Biochemist: A tyrosine on a strand of the target, the second of an adjacent pair, meets all three heavy-chain loops of our antibody Fv. The target is a sporulation protein from Eubacteriales, possibly one domain of it.

Its sequence is: MRGQKNDDVTRTDSAGVFADALGGETLLTLIGTRAVHIENYRSILVYTDSEIRIQCRHYILSVSGKKLKICYYDKDEMKISGRLEVIRFE

The starting Fv is: VH: QVQLVQSGAEVKKPGSSVKVSCKASGYTFTSHDISWVRQAPGQGLEYLGIILPFLGKANYNEKFKGRVTITADKSTSTAYMELSSLRSEDTAVYYCARGSSPGGSVVGFGDVWGQGTMVTVSS VL: DVVMTQSPLSLPVTLGQPASISCRSSQSLQLFSGKTLLYWFQQRPGQSPRRLIYKASNLDSGVPDRFSGSGSGTDFTLKISRVEAEDVGVYYCMQDDDSNYTFGQGTKLEIK

This is the structural model for those sequences.
Amino acid sequence: MRGQKNDDVTRTDSAGVFADALGGETLLTLIGTRAVHIENYRSILVYTDSEIRIQCRHYILSVSGKKLKICYYDKDEMKISGRLEVIRFE
Amino acid sequence: QVQLVQSGAEVKKPGSSVKVSCKASGYTFTSHDISWVRQAPGQGLEYLGIILPFLGKANYNEKFKGRVTITADKSTSTAYMELSSLRSEDTAVYYCARGSSPGGSVVGFGDVWGQGTMVTVSS
Amino acid sequence: DVVMTQSPLSLPVTLGQPASISCRSSQSLQLFSGKTLLYWFQQRPGQSPRRLIYKASNLDSGVPDRFSGSGSGTDFTLKISRVEAEDVGVYYCMQDDDSNYTFGQGTKLEIK
């Protein structure tokens, strides 16, 4: 579900229910400090109880914390739960 | 054709361990997770755990409190489930099943299942 | 843990008639994307489970179109528009939250 139209920025605003798949942007939805929902990622690079690193189109997303777990995933989205402490873009 | 072929039936004594294998073929082994589910005679389905073979990362149902170990051997395209400290209540058919991989094209748990492995625990 | 409750547990049906199986979850299975982490499996006597429906309403490849799934939030239904002899077996709903799958108790479908 990636790599579609990358110059149509205005459509992403009207597609609020559907992630910004048209621009290729990774969308994060934080559920307090207990979970993050991630849309439009490419792959998982690192998966430990303290750090999960996700390859995105233009950067690596690093989620650091304690008791981290990927609750579910498919080709388009995932959810990470645990005690989220740091989210970094690299 | 995608297949998951499991090892044969086993009869075990209480207190011992069993290791069940699940050999995958017909697809790239590291592109999908493998889950383990069991079914006691006449009972429903119970989840044991999951492994992502590419990363070697396993997660487990807390009910089993460290009695279950799930591993994968990429060179043989085989997942393993080991259950230790066996009790009569562990008598069941054990299944492996294929699921999704992060960034993959598969749409969730259970699109392909192994044939099941009967494990009987008796004194 | 998310508790999955099926109804009925035993379902005798006349050949050619419709059948309906209900599944209720103890909490919502809906993602922010709108997808729902609810699955239906069929287990024929002596066989491994077979997936029928993924993500509440999507029919798996090779599953006859007389099967359908519906529902949202916490209430889900598997329907068979016209029951055939080959549909005998136990049907399970399942949820996929926290990579800790939980199954309903099963519904045994029989031809009466």

Structural biologist: That is Tyr73. Every structure here is modelled, and every verdict on binding is a prediction drawn from those models, not a measurement. Antibody residues are marked heavy or light and numbered sequentially along each chain; the others belong to the target. Each variant is compared with the reference, the best design so far.

Biochemist: Light Ser33 hydrogen-bonds to Glu77, and light Asp98 forms a salt bridge with Lys69. Is light S33R/D98N tolerated without loss of affinity?

Structural biologist: Yes, predicted affinity is about unchanged, and a tie leaves the reference in place. Light Arg33 pairs with Glu39, while light Asn98 leaves Lys69 for Cys71. One salt bridge may compensate for the other.

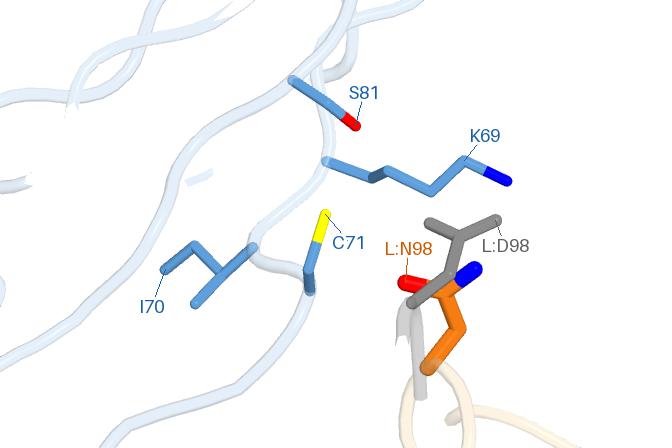
Light D98N near Lys69 and Cys71, with the old side chain gray, the new one orange and target residues blue. Only one of the repeated predictions is pictured each time, with dashes for its possible hydrogen bonds; a bond that most other predictions lack is treated as absent in the text.

Biochemist: Light Leu37 rests against Tyr72. Is light L37V an improvement or a regression?

Structural biologist: Neither; predicted binding is on par. The shorter valine has no lasting contact with the target, suggesting that this bit of packing contributes little.

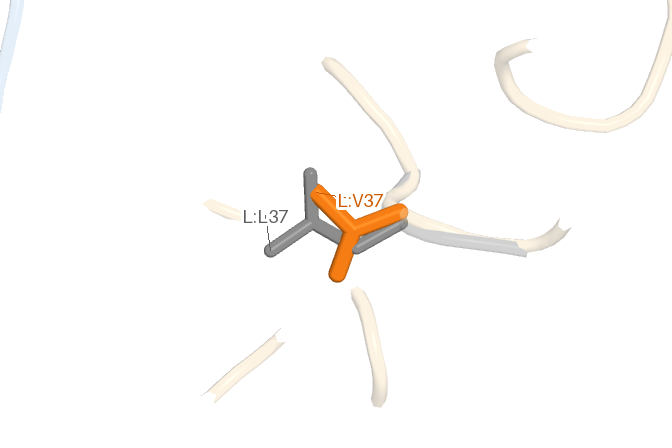
Light L37V, with the old binder laid onto the new pose and no target residue close enough to draw.

Biochemist: Light Ser99 hydrogen-bonds to the backbone of Ile70 and Cys71. What does light S99Y do to affinity?

Structural biologist: Predicted affinity decreases. No reliable pose emerges, but a ring probably fits poorly where serine lies so close to the target's strand.

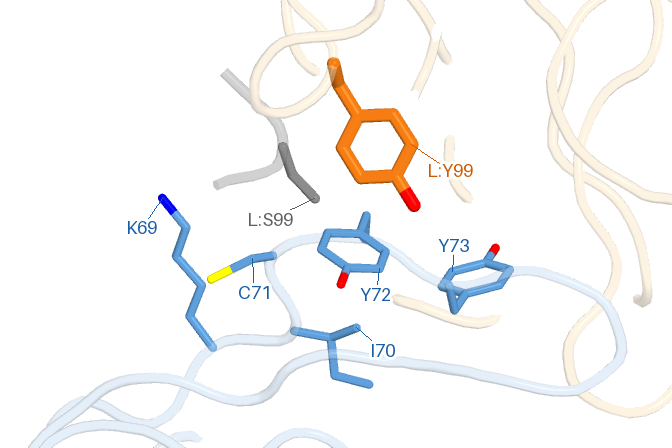
Light S99Y beside the stretch from Lys69 to Tyr73.

Biochemist: Heavy D33N with light D98E changes a hydrogen-bond partner of Tyr73 and the salt-bridge partner of Lys69. Is that tolerated?

Structural biologist: No, predicted affinity falls sharply, and the binding geometry becomes uncertain. Removing a charge or lengthening a side chain could upset a precise polar contact, though I cannot say which mutation matters.

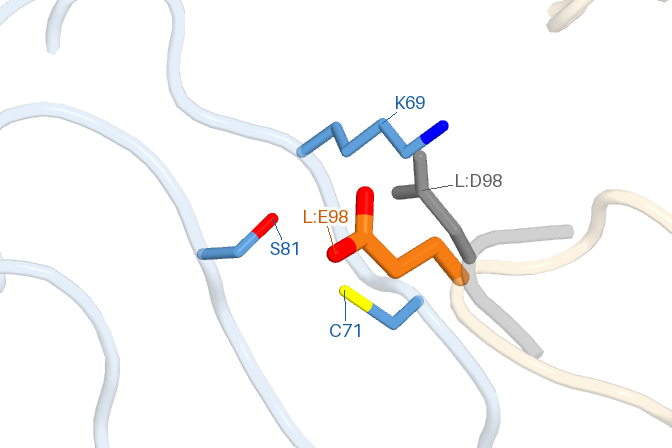
Light D98E with Lys69, Cys71 and Ser81.

Biochemist: Light S33Y replaces the serine bonded to Glu77. Improvement or regression?

Structural biologist: A large predicted regression, without a trustworthy pose. Tyrosine keeps a hydroxyl, but its rigid ring probably holds it too far out to serve the same partner.

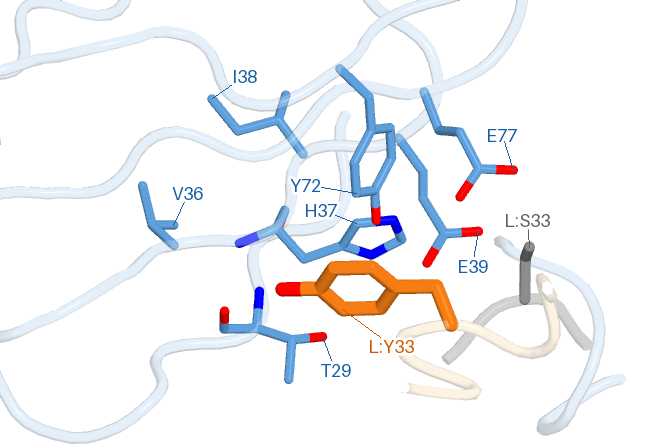
Light S33Y laid onto the earlier design's pose, near His37, Glu39 and Glu77.

Biochemist: Heavy Val106 has no stable contact, whereas light Lys35 pairs with Asp74, Asp76 and Glu77. What is the effect of heavy V106R with light K35N?

Structural biologist: Nothing discernible in predicted affinity. Heavy Arg106 only grazes Lys75, and light Asn35 hydrogen-bonds to Glu77. Light Lys55 gains a salt bridge to Glu77, which may help cover for the missing lysine.

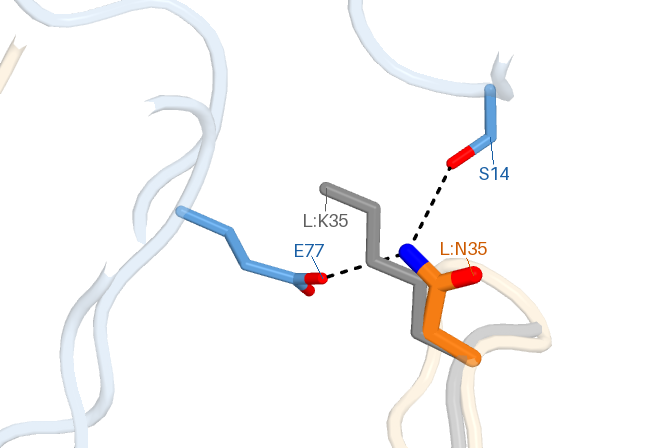
Light K35N near Ser14 and Glu77, with the old binder laid onto the new pose.

Biochemist: Heavy Ser105 just brushes Lys75. Is heavy S105K tolerated?

Structural biologist: Yes, with computed affinity essentially unchanged. The lysine finds no steady partner, so its charge probably has little to act on.

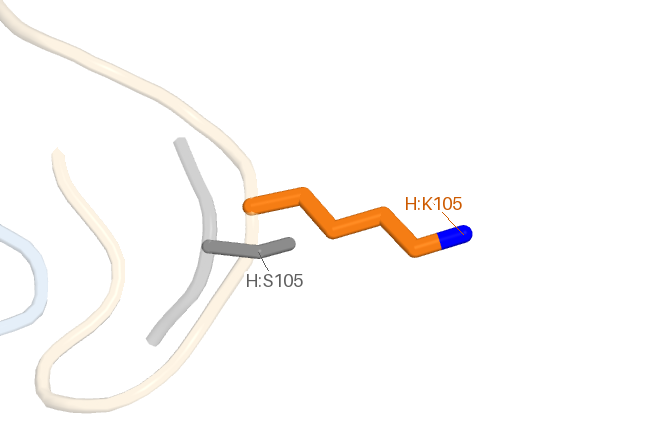
Heavy S105K, with the old binder laid onto the new pose and no target residue near enough to show.

Biochemist: Light S33A removes the hydroxyl from the residue bonded to Glu77. How does it compare with the reference?

Structural biologist: It is a large regression in predicted binding, and the model cannot settle on a pose. Alanine adds no bulk, so the likely cost is losing a polar link to the target's glutamates.

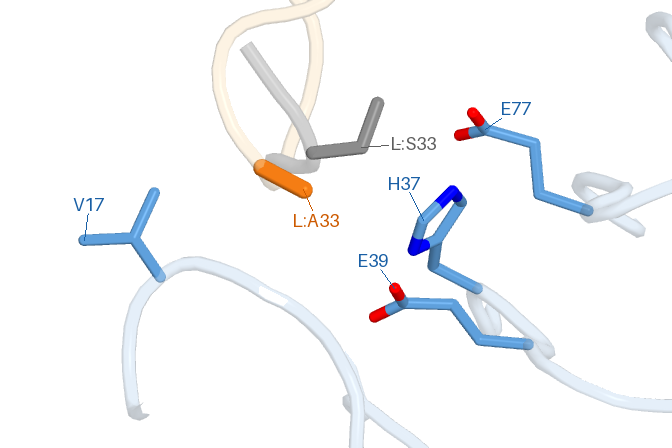
Light S33A laid onto the earlier design's pose, with His37, Glu39 and Glu77.

Biochemist: Heavy Gly103 hydrogen-bonds through its backbone to Tyr41. How does heavy G103Y affect affinity?

Structural biologist: Predicted affinity increases greatly, and this becomes the reference. Heavy Tyr103 lies against Ser43. Nearby, heavy Ser100 gains a backbone hydrogen bond to Tyr73, heavy Ser101 bonds backbone to backbone with Lys75, and heavy Val106 meets Asp74, although some light-chain contacts go. Replacing a flexible glycine may steady the third heavy loop in a shape that suits the target.

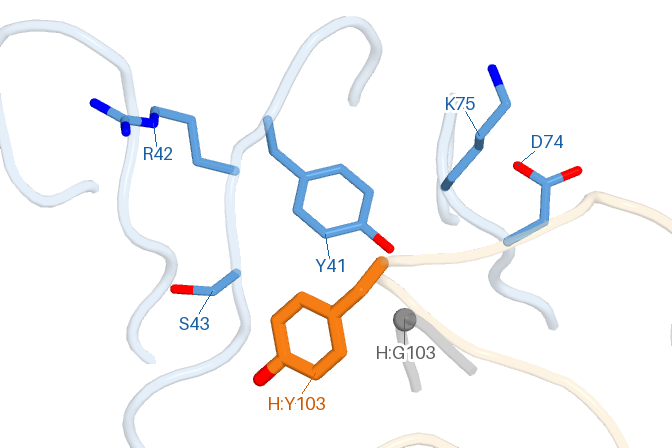
Heavy G103Y with Tyr41, Ser43, Asp74 and Lys75.

Biochemist: Heavy Asp33 bonds to Tyr73, and heavy Val106 now sits against Asp74 and Lys75. Is heavy D33S/V106D tolerated?

Structural biologist: No, affinity is predicted to drop. Both new residues only skim the target, and heavy Ser101 loses its bond to Lys75. Serine may be too short for Tyr73, or the new aspartate unwelcome beside Asp74.

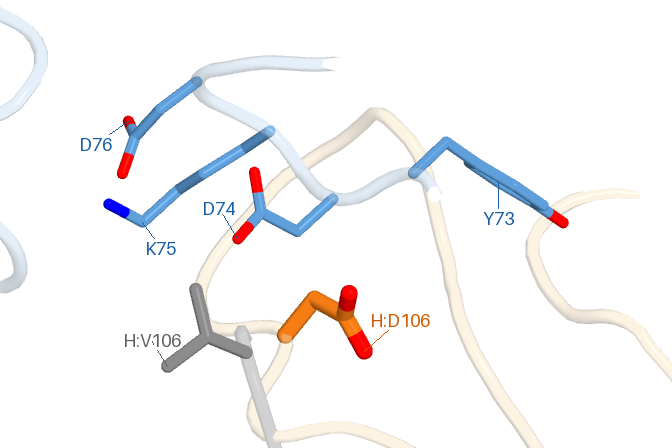
Heavy V106D beside Tyr73, Asp74, Lys75 and Asp76.

Biochemist: Heavy Leu52 contacts Tyr47 and Tyr73, and heavy Asn59 hydrogen-bonds to Tyr47. Is heavy L52G/N59Y an improvement or a regression?

Structural biologist: A large predicted regression. Heavy Tyr59 still bonds to Tyr47 and packs against it and Lys69, but heavy Gly52 holds nothing, and several third-loop contacts disappear. I suspect the gap left between the target's tyrosines, though the two mutations are not separated.

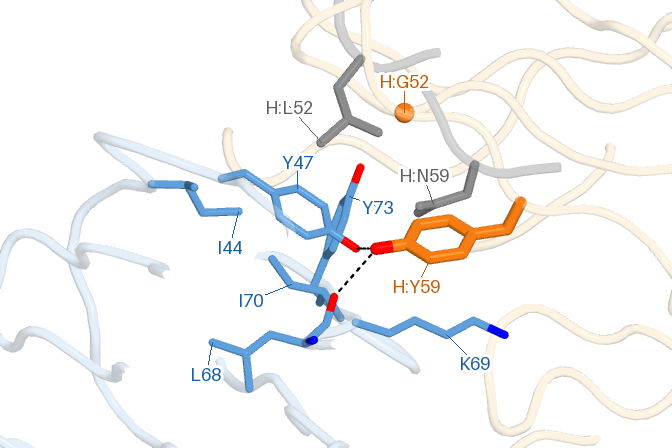
Heavy L52G/N59Y with Tyr47, Lys69 and Tyr73.

Biochemist: Heavy Gly104 scarcely reaches Lys75, while light Phe32 covers Thr29, Ile31 and His37. What is the effect of heavy G104S with light F32P?

Structural biologist: Predicted affinity increases, and both mutations join the reference. Heavy Ser104 takes over the backbone bond to Lys75 from heavy Ser101, and heavy Ser105 gains a hydrogen bond to Asp76. Light Pro32 retains Thr29 and His37. Each mutation could stiffen its loop, so neither gets sole credit.

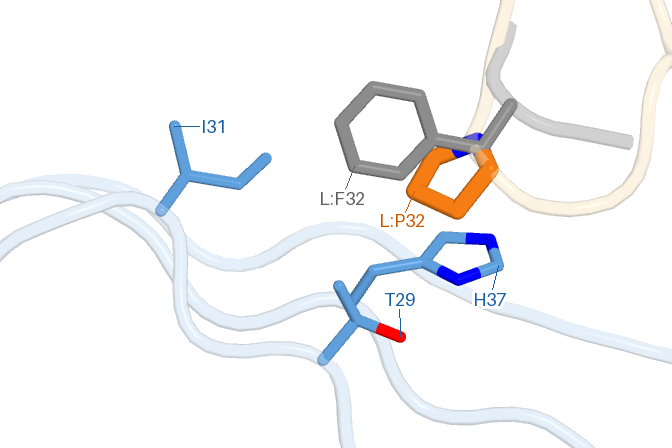
Light F32P with Thr29, Ile31 and His37.

Biochemist: Heavy Ser105 now touches Lys75 as well as Asp76, and light Leu31 leans on Tyr72. Is heavy S105G with light L31F tolerated?

Structural biologist: No, the predicted loss is large. Heavy Gly105 lets go of the target, and heavy Ser100 loses its backbone bond to Tyr73. Light Phe31 reaches His37, Tyr72 and Lys79. The glycine may loosen its loop, or the larger ring may shift the fit.

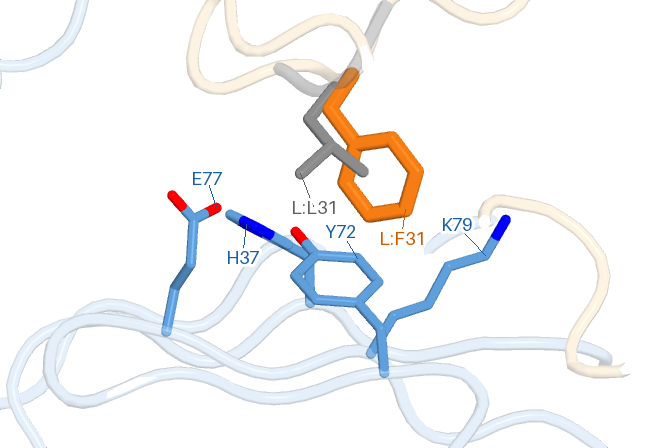
Light L31F among His37, Tyr72 and Lys79, with the old binder laid onto the new pose.

Biochemist: Light S33Y/L37R alters the serine on Glu77 and the leucine on Tyr72. Improvement or regression?

Structural biologist: A predicted regression. Light Arg37 still lies against Tyr72, but light Tyr33 gives up Glu77 for Thr29, Ile31 and His37, and its neighbours shed contacts. That fits the earlier trouble with this tyrosine, although the arginine may contribute.

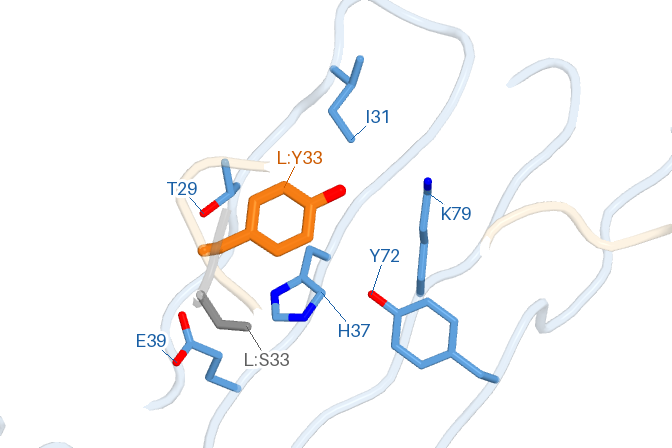
Light S33Y near Thr29, Ile31 and His37, with the old binder laid onto the new pose.

Biochemist: What happens to affinity when light S33D replaces that same partner of Glu77?

Structural biologist: It is predicted to decrease. Light Asp33 touches His37 but sits close to Glu39 and Glu77, so repulsion between like charges is the likely cause.

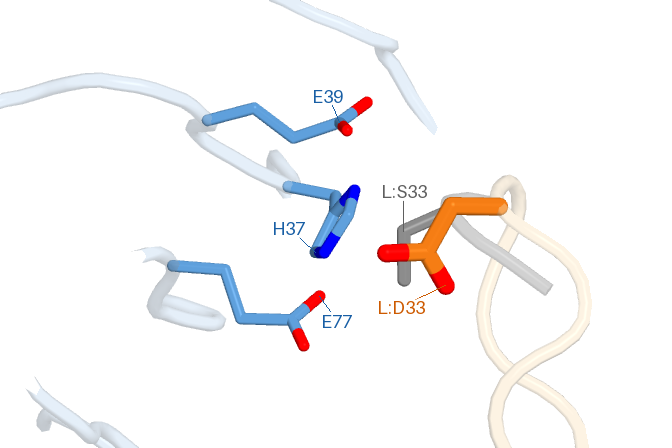
Light S33D with His37, Glu39 and Glu77, the old binder laid onto the new pose.

Biochemist: Heavy Lys57 lies along Tyr47 and Thr48 and pairs with Asp49. Is heavy K57A tolerated?

Structural biologist: Yes, predicted affinity stays about level. Heavy Ala57 still touches Tyr47, and heavy Asn59 finds the backbone of Leu68. The salt bridge appears dispensable, perhaps because neighbouring contacts adjust.

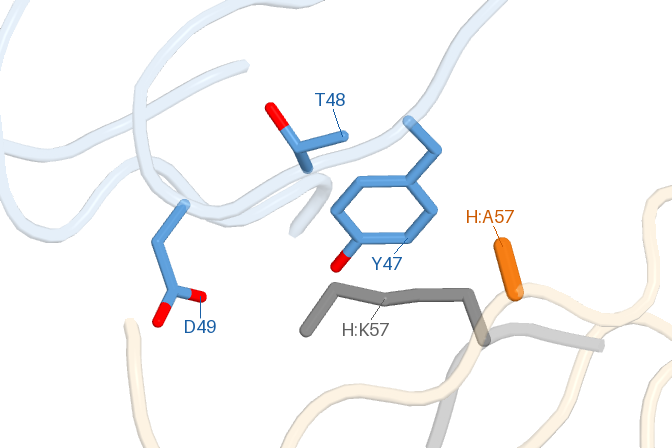
Heavy K57A with Tyr47, Thr48 and Asp49.

Biochemist: Which design is best overall?

Structural biologist: The one carrying heavy G103Y/G104S and light F32P. It is predicted to bind far better than the start, with moderate confidence in its interface.

Its sequence is: VH: QVQLVQSGAEVKKPGSSVKVSCKASGYTFTSHDISWVRQAPGQGLEYLGIILPFLGKANYNEKFKGRVTITADKSTSTAYMELSSLRSEDTAVYYCARGSSPYSSVVGFGDVWGQGTMVTVSS VL: DVVMTQSPLSLPVTLGQPASISCRSSQSLQLPSGKTLLYWFQQRPGQSPRRLIYKASNLDSGVPDRFSGSGSGTDFTLKISRVEAEDVGVYYCMQDDDSNYTFGQGTKLEIK

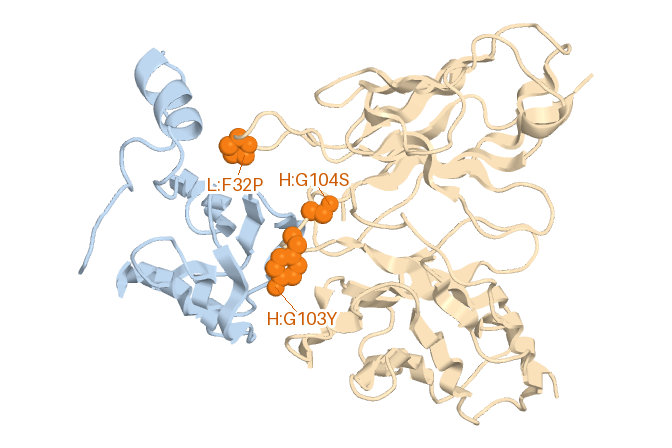
The whole final complex, with the target pale blue, the binder pale orange and side chains that differ from the start as orange spheres.

Biochemist: So what does this target want from a binder?

Structural biologist: The predictions favor surrounding its tyrosines: heavy Asp33 accepting a hydrogen bond from Tyr73, heavy Ser100 and Pro102 against that ring, hydrophobic heavy Leu52 spanning Tyr47 and Tyr73, and light Leu31 on Tyr72. That evidence comes from contacts and paired mutations, so individual weights are uncertain.

The clearest gain is tyrosine at heavy 103, perhaps through loop shape, since it has no steady target contact in the final model. Serines at heavy 104 and 105 supply hydrogen bonds to Lys75 and Asp76. Light 33 seems to need a well-placed donor for the glutamates, either serine or possibly arginine.

The predictions disfavor alanine, tyrosine or aspartate at light 33, tyrosine in place of the small light Ser99 and, less certainly, glycine at heavy 52 or 105. They are more forgiving about the salt bridges of heavy Lys57 and light Lys35.